# Nanobody designs against an ABM domain-containing protein

The site on this ABM domain-containing protein from Gammaproteobacteria poses a mixed chemical problem. A helix ends in a run of alanines, which offer little side-chain surface, and leads into a strand bearing glutamates, with lysines and an arginine nearby. A binder has to fit a shallow nonpolar patch while accommodating charges of both signs.

Target: MSFQLLVQFPVKPDQVDGFLQLLQGAKSRIAAAEGCEGVEVLHSTENPGKVVLSEIWQSKELHDAYAEKMRASGSMNAMAEFLAGAPESEFFEIS

Starting nanobody: QVQLQESGGGLVQAGGSLRLSCAASGSISSDNVMGWYRQAPGKQRELVAAISSLGSTDYANSVKGRFTISRDNAANTVYLQMNSLKPEDTAVYYCNVKNAVRFGRFKSYWGQGTQVTVSS

Backbone model:
């Protein structure tokens, strides 16, 4: 059973283009991770500062292994300067 | 579907170089990620390097500075230049293509693998 993770990013209004470019690099890294079955960057048509990263994972365990590697590398720090607040995320079962 | 033809593996002494190639044929989307993975005996398969159709790259920390991934989009071919090889680089190397499909998914295709053996 596959799981979908949605991560919502509140992006500073003047940082949106740069953040979208940053996420294209992250998309390649996430797509290459063991257990990743899909990744997509979404930009809200109604709220210019809302960006969503959609990830599809074979299991939560495989996502958690990837996330641990990324925390150890410090890769998440680069995102903070673009954001107006903390990202929010949630896993969904795909039905 | 997609077929992958790998080449360039072999036996090499530590400090040497090899260049891996992988040609993809069939139904390849313009939005794809090509990459190299490796698996040593008794270990899990790990990413070595990946490159998007837009040229964005990612490398395993253990190979940064020594390996370079590149691609020829017209030929749908991905390359891995491996320099300063170490015995711990010994593994079967697999080519991978992740084709974008509908609903935010990709479909993954794998090569047969090519053996790289680095002797001390």
């Amino acid at each position: 059973m596959s799981f979908q993770l949605l991560v919502q990013f509140p992006v500073k209004p003047d940082q949106v283009d740069g953040f979208l470019q940053l996420l294209q690099g992250a998309k390649s890294r996430i797509a290459a991770a063991e257990g990743c079955e899909g990744v997509e960057v979404l930009h809200s048509t109604e709220n210019p500062g809302k960006v969503v990263l959609s990830e599809i994972w074979q299991s939560k365990e495989l996502h958690d292994a990837y996330a641990e590697k990324m925390r150890a590398s410090g890769s998440m720090n680069a995102m903070a300067e673009f954001l107006a607040g903390a990202p929010e995320s949630e896993f969904f079962e795909i039905s | 579907q997609v077929q992958l033809q790998e080449s360039g593996g072999g036996l090499v002494q530590a400090g040497g170089s090899l260049r891996l190639s992988c040609a993809a044929s069939g139904s390849i989307s313009s939005d794809n990620v090509m990459g190299w993975y490796r698996q040593a005996p008794g270990k899990q398969r790990e990413l070595v390097a990946a490159i998007s159709s837009l040229g964005s790259t990612d490398y395993a920390n253990s190979v940064k500075g020594r390996f370079t991934i590149s691609r020829d989009n017209a030929a749908n071919t991905v390359y891995l230049q491996m320099n300063s090889l170490k015995p711990e680089d010994t593994a079967v190397y697999y080519c991978n293509v992740k084709n974008a499909v509908r609903f935010g998914r990709f479909k993954s295709y794998w090569g047969q693998g090519t053996q790289v053996t680095v002797s001390s």

Residues are numbered sequentially along each chain, without an antibody numbering scheme. All structures and binding effects described here are computed, and none is measured.

At the start, binder Y37 and L47 lie against target A32, while CDR3 reaches target A31 and the strand around E37. Salt bridges join binder D31 to target K27 and binder R105 to target E37. Every change is made in the nanobody and compared with the current lead, initially this starting design.

## Design 1: L54Q/F106Y

L54Q/F106Y improves predicted binding. In CDR2, L54 has no stable contact, and Q54 only grazes target Q24. In CDR3, Y106 keeps the phenylalanine's backbone hydrogen bond to target E37 and its packing on A31, E37 and G38, trading C36 for V39. Binder S56 also gains contact with target G25. Both new side chains are more polar, which may suit a partly exposed interface, but their contributions cannot be separated. This design becomes the current lead.

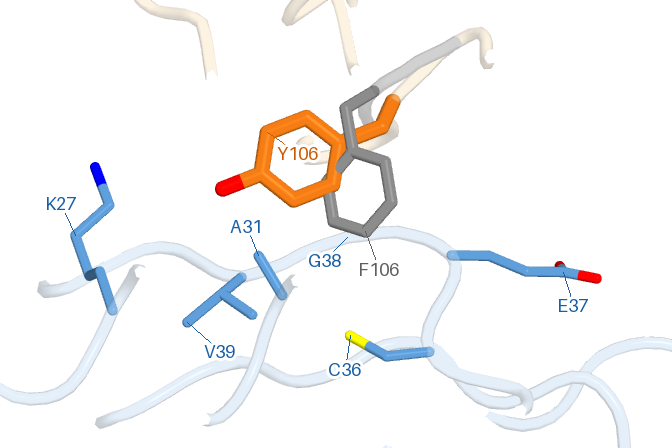
F106Y, with the old side chain in gray, the new one in orange, and target residues including A31, E37, G38 and V39 in blue. These views use one predicted model apiece and draw its polar contacts as dashes; some don't hold up in repeat predictions, and the text doesn't count them.

## Design 2: A100L

With A100L, predicted affinity decreases sharply. A100 in CDR3 has no lasting contact with the target, yet the leucine variant cannot be placed reliably. The contacts do not explain this loss.

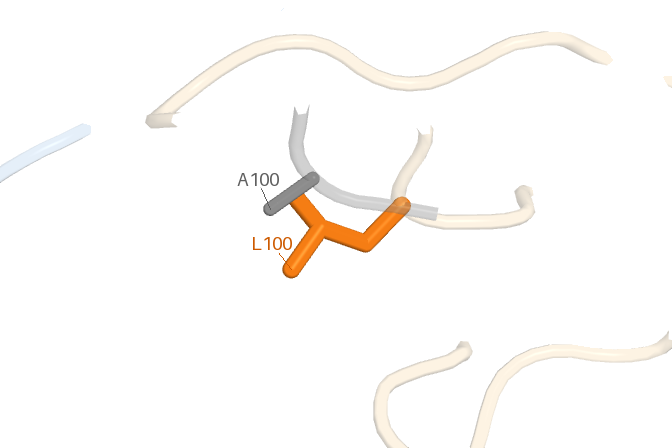
A100L, with no target residue near enough to draw.

## Design 3: D58E/G104T

D58E/G104T leaves predicted binding essentially unchanged. In CDR2, D58 rests against target R29, whereas the longer E58 lies on target A32 and forms a salt bridge with K69. In CDR3, T104 packs on target V39 and E40, which glycine only brushes. The pose shifts, and binder D31 and Y37 lose their polar links to target K27 and A32, so gains and losses may cancel. Neither change is kept.

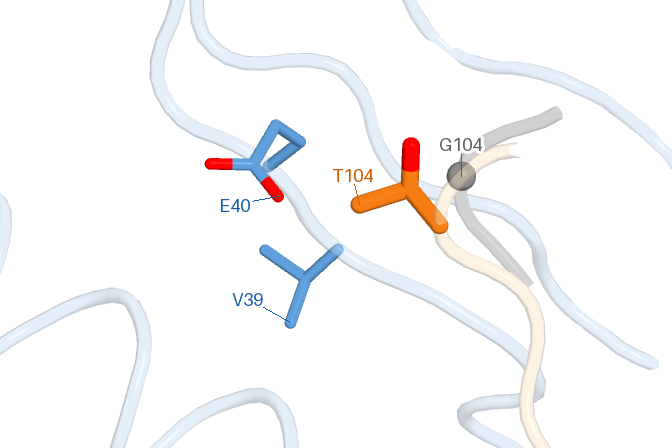
G104T beside target V39 and E40.

## Design 4: V33K

V33K is strongly disfavored by the calculation. V33 in CDR1 sits against target S28 and A31, and with lysine no dependable pose emerges. A long, charged side chain probably fits poorly where a compact nonpolar one meets the helix.

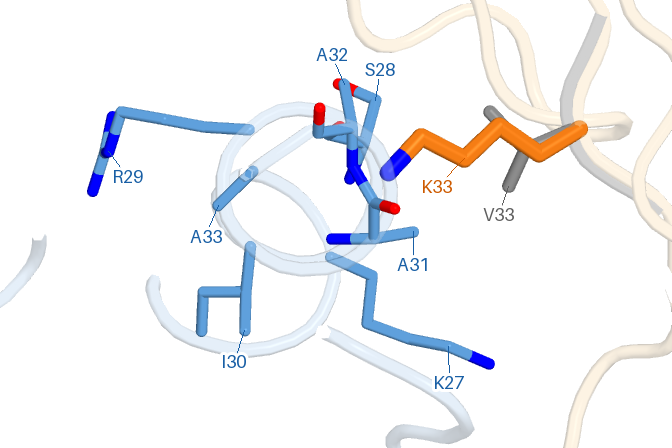
V33K laid onto the earlier pose, beside target residues K27 through A33.

## Design 5: R105I

R105I is predicted to be severely damaging. R105 in CDR3 forms a salt bridge with target E37 and packs on target I56, while the isoleucine variant has no well-defined placement. A short, branched side chain lacks both the reach and the charge of arginine, and either could matter.

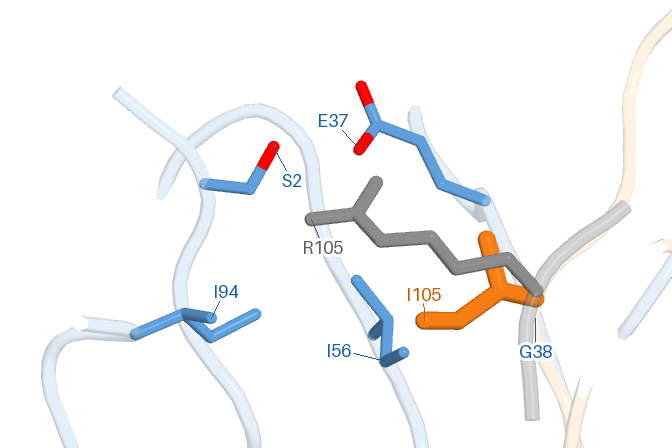
R105I laid onto the earlier pose, near target E37, I56 and I94.

## Design 6: S52R/G104M

Predicted binding is greatly reduced by S52R/G104M. In the current lead, CDR2 residue S52 skims target S28, and G104 lightly touches the target strand from E37 to E40. The variant's pose is too uncertain to assign contacts. Both changes add bulk close to the target, so crowding is plausible, but neither can be singled out.

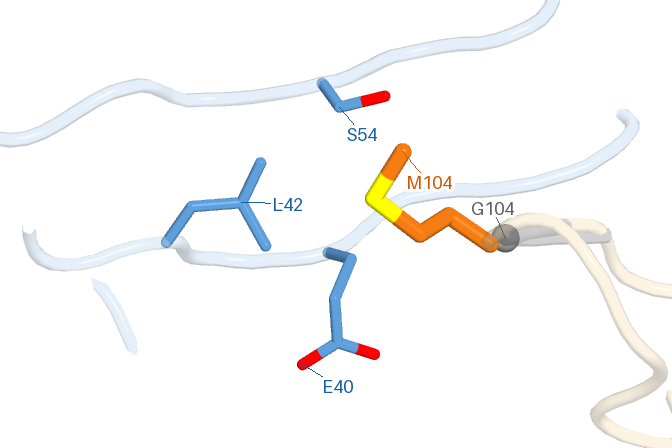
G104M with target E40, L42 and S54.

## Design 7: S52N

S52N is computed to be unfavorable. Asparagine forms a hydrogen bond to target S28, which serine only grazes. However, binder V33 loses its packing on that same serine, and binder S56 loses its contacts with target G25. The larger side chain seems to win its bond at the expense of its neighbors' fit.

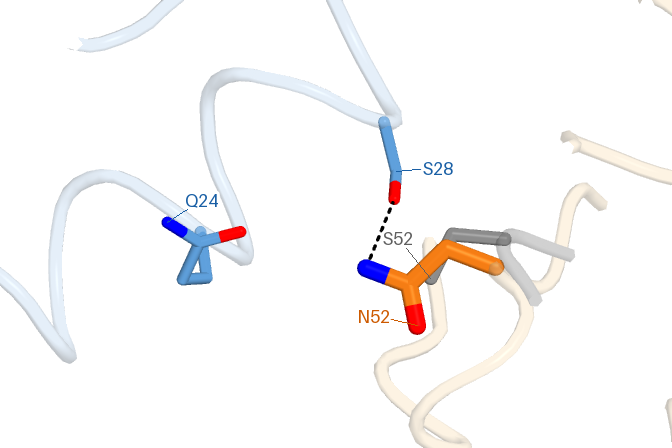
S52N near target Q24 and S28.

## Design 8: S56G

Predicted affinity increases with S56G. S56 in CDR2 contacts target G25 and hydrogen-bonds to target S28 through both side chain and backbone, and glycine keeps only the backbone bond. Binder V33 also leaves target S28, and binder Y37 loses its hydrogen bond to target A32. These losses do not account for the gain, although glycine may let the loop settle with less strain. S56G joins the current lead.

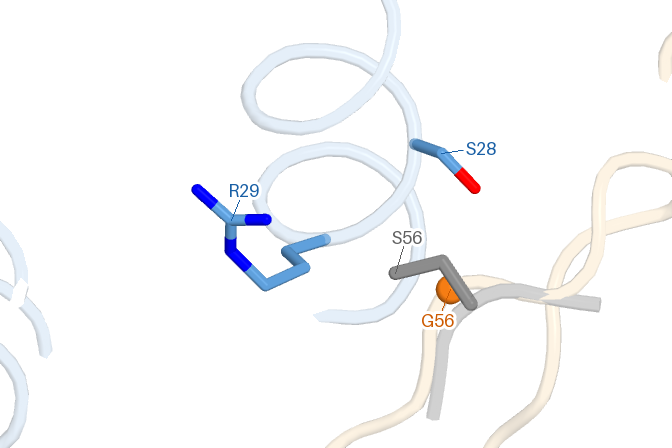
S56G, with the old binder laid onto the new pose, beside target S28 and R29.

## Design 9: A100L

On the lead that now carries G56, A100L is predicted to be tolerated, with no real gain. Neither alanine nor leucine holds a contact with the target. Elsewhere, binder F103 gains packing on target E40, and binder R105 loses its salt bridge with target E37. The contrast with design 2 suggests that a change's effect can depend on the rest of the binder. A100 is retained.

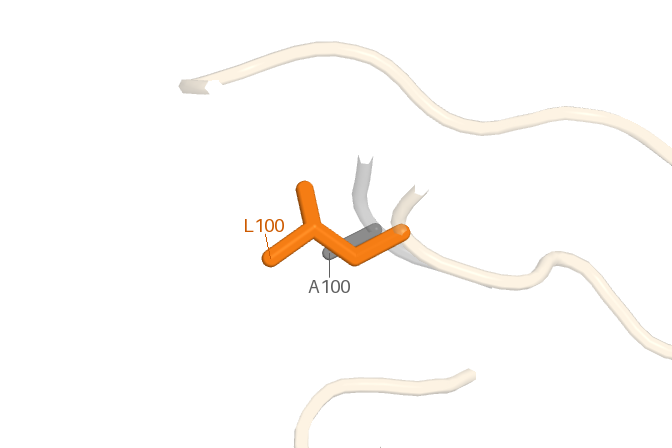
A100L, again with no target residue within drawing range.

## Design 10: S108P

S108P is favored by the calculation. This position near the end of CDR3 makes no persistent target contact as serine or proline, so contacts offer no explanation. Proline restricts the backbone and might help hold the loop in a suitable shape. The change enters the current lead.

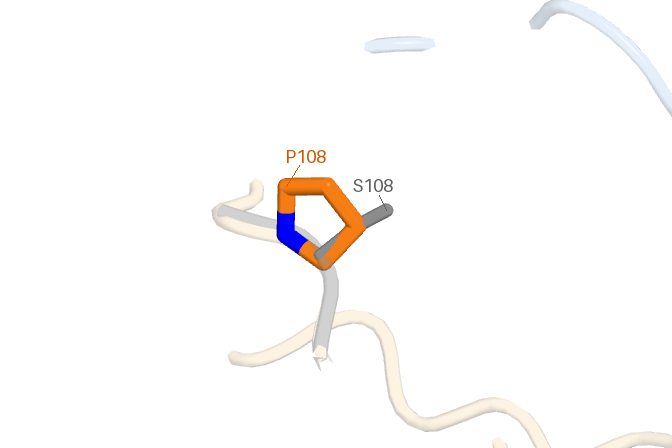
S108P, with no target residue close enough to show.

## Design 11: K98W

The calculation strongly disfavors K98W. K98 in CDR3 hydrogen-bonds to the backbone of target A31, A33 and C36, where the helix gives way to a loop. Lysine's slender, positive side chain is well suited to a cluster of carbonyl oxygens. Tryptophan yields no reliable pose, presumably because its bulky ring cannot reproduce that arrangement.

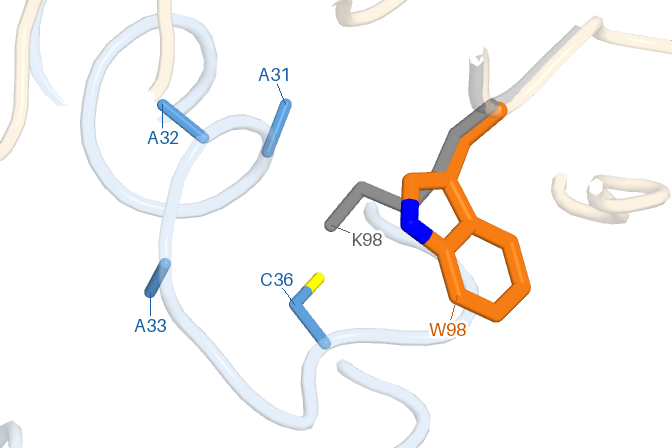
K98W laid onto the earlier pose, with target A31, A32, A33 and C36.

## Design 12: F103V/G104R

F103V/G104R reduces predicted binding. V103 loses the light touch that phenylalanine makes on target E40. R104 preserves glycine's backbone hydrogen bond with target V39, packs on V39 and E40, and forms a salt bridge with E40, but it also brings positive charge close to target K27. That repulsion or the loss of the aromatic ring may outweigh the new contacts.

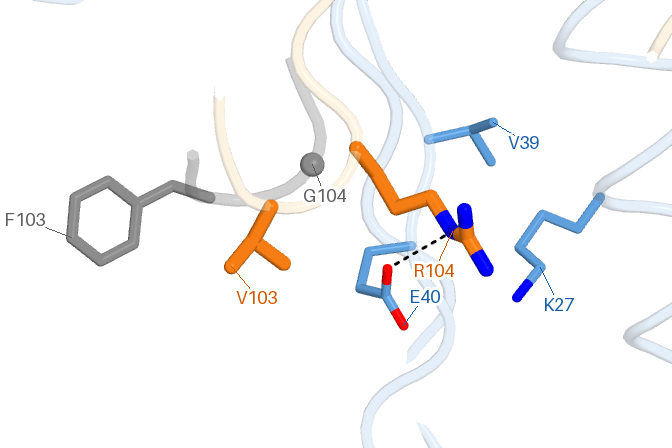
F103V/G104R with target K27, V39 and E40.

## Design 13: R105F

Predicted affinity decreases with R105F. Both side chains pack on target I56, and binder Y106 gains contact with target V39. Arginine shows no salt bridge in this lead, so a broken ion pair is not an evident cause. Together with R105I, the result suggests that nonpolar packing alone cannot replace a flexible, positive side chain beside this acidic strand.

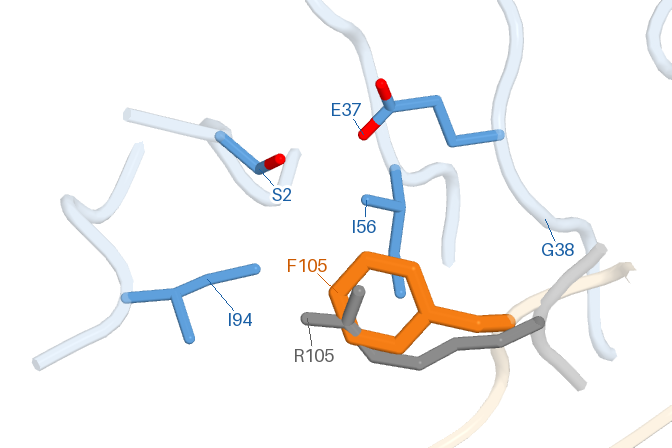
R105F near target E37, I56 and I94.

## Design 14: D31E/G56R

D31E/G56R is computed to be unfavorable. In CDR1, E31 forms a salt bridge with target K27, which D31 now scarcely reaches. R56 replaces glycine's backbone hydrogen bond to target S28 with packing on S28 and R29, placing like charges together. Binder D58 loses its packing on target A32, and binder Y59 its hydrogen bond to target K69. Repulsion from R29 is a plausible cause, though neither change is tested alone.

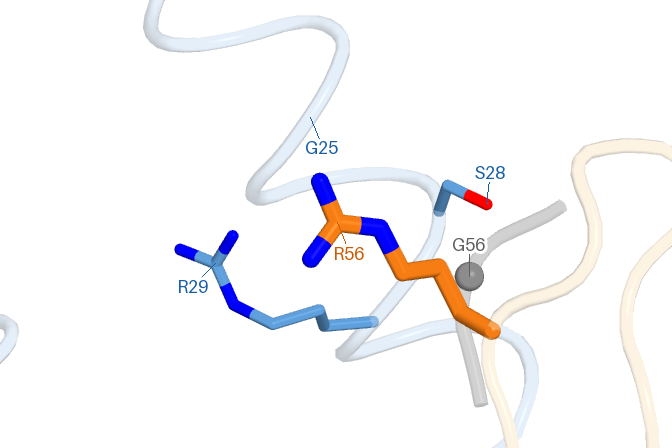
G56R beside target G25, S28 and R29.

## Design 15: G104S

Predicted binding is about the same with G104S. Serine packs against target E40 and hydrogen-bonds to it, but glycine's backbone bond with target V39 is gone. One polar contact appears to substitute for another, and the lead keeps G104.

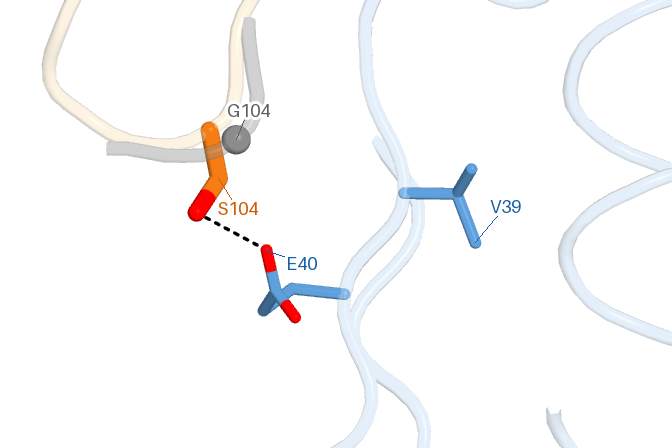
G104S next to target V39 and E40.

## Design 16: G56D

G56D is predicted to be tolerated, without improving on the lead. In place of glycine's backbone bond, aspartate makes its own hydrogen bond to target S28 and packs on S28 and R29. Binder Q54 and D58 gain contacts with target S28 and E34, respectively, while binder A50 and D58 come off target A32. The position evidently has room for a side chain, and an acidic one may suit the nearby arginine. G56 stays.

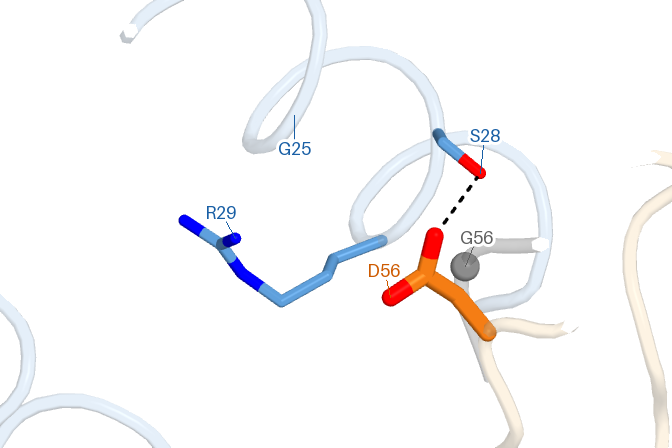
G56D beside target G25, S28 and R29.

## Design 17: D58N

The calculation shows no clear preference for D58N over the lead. Asparagine keeps aspartate's packing on target A32 and A33 and turns the salt bridge with target K69 into a hydrogen bond. Binder D31 also regains its salt bridge with target K27. A negative charge therefore seems dispensable at position 58. The change is not carried forward.

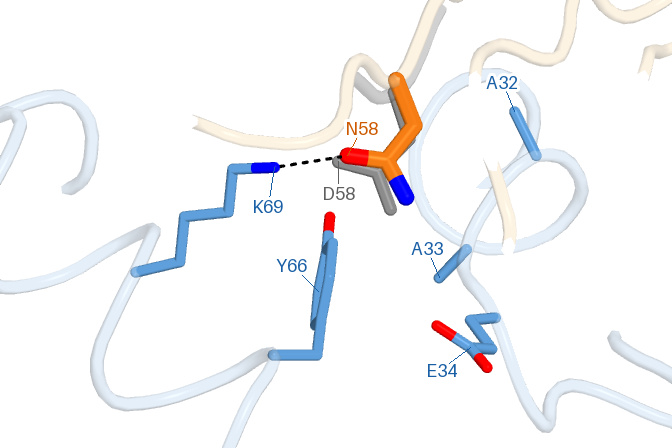
D58N with target A32, A33, E34, Y66 and K69.

## Design 18: V33R

V33R causes a large drop in predicted affinity. Valine packs on target A31 and A32, and the arginine variant finds no trustworthy pose. As with V33K, a long cation seems mismatched to this close, nonpolar contact.

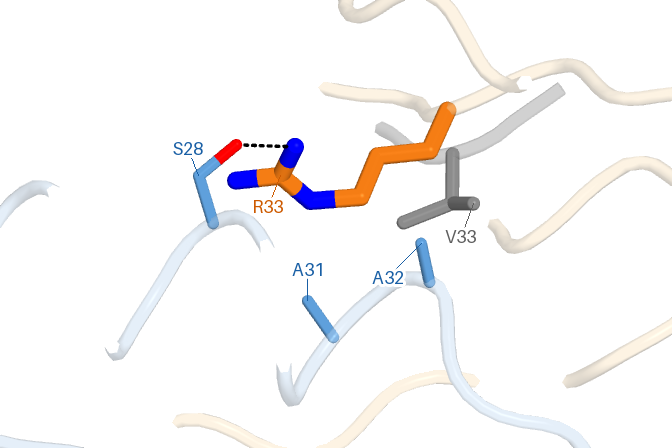
V33R laid onto the earlier pose, near target S28, A31 and A32.

## The final design

Design 10, carrying L54Q/S56G/F106Y/S108P, is the best overall. Its predicted binding is much improved over the start, and its interface is modelled with confidence.

Final nanobody: QVQLQESGGGLVQAGGSLRLSCAASGSISSDNVMGWYRQAPGKQRELVAAISSQGGTDYANSVKGRFTISRDNAANTVYLQMNSLKPEDTAVYYCNVKNAVRFGRYKPYWGQGTQVTVSS

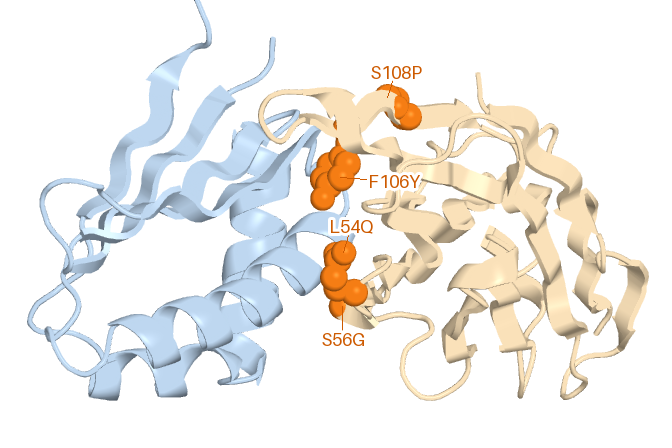
The final complex, with the target in pale blue, the binder in pale orange, and side chains that differ from the start as orange spheres.

## What this target wants from a binder

The predictions favor a close fit around the end of the target's helix. Binder V33, A50 and D58 cover target A31 to A33, with a compact nonpolar side chain preferred at 33, and binder L47 rests on target E34. Lysine at binder position 98 engages the target backbone at the helix end. Along the strand, binder G104 and Y106 pair backbone to backbone with target V39 and E37, the aromatic ring at 106 supplies packing, and arginine is preferred at 105, against target I56.

In CDR2, the predictions favor serine at 52 and glycine or aspartate at 56, facing target S28. Aspartate or asparagine serves at 58, which joins the backbone of binder Y59 in engaging target K69. Serine is tolerated at binder position 104, and proline is favored at 108 despite making no stable contact.

The calculations argue against long cations at binder position 33, tryptophan at 98, nonpolar replacements at 105 and larger side chains at 52. Paired changes also suggest caution with positive charge near target K27 and R29. An added hydrogen bond or salt bridge does not by itself raise predicted affinity, especially when neighboring contacts are lost.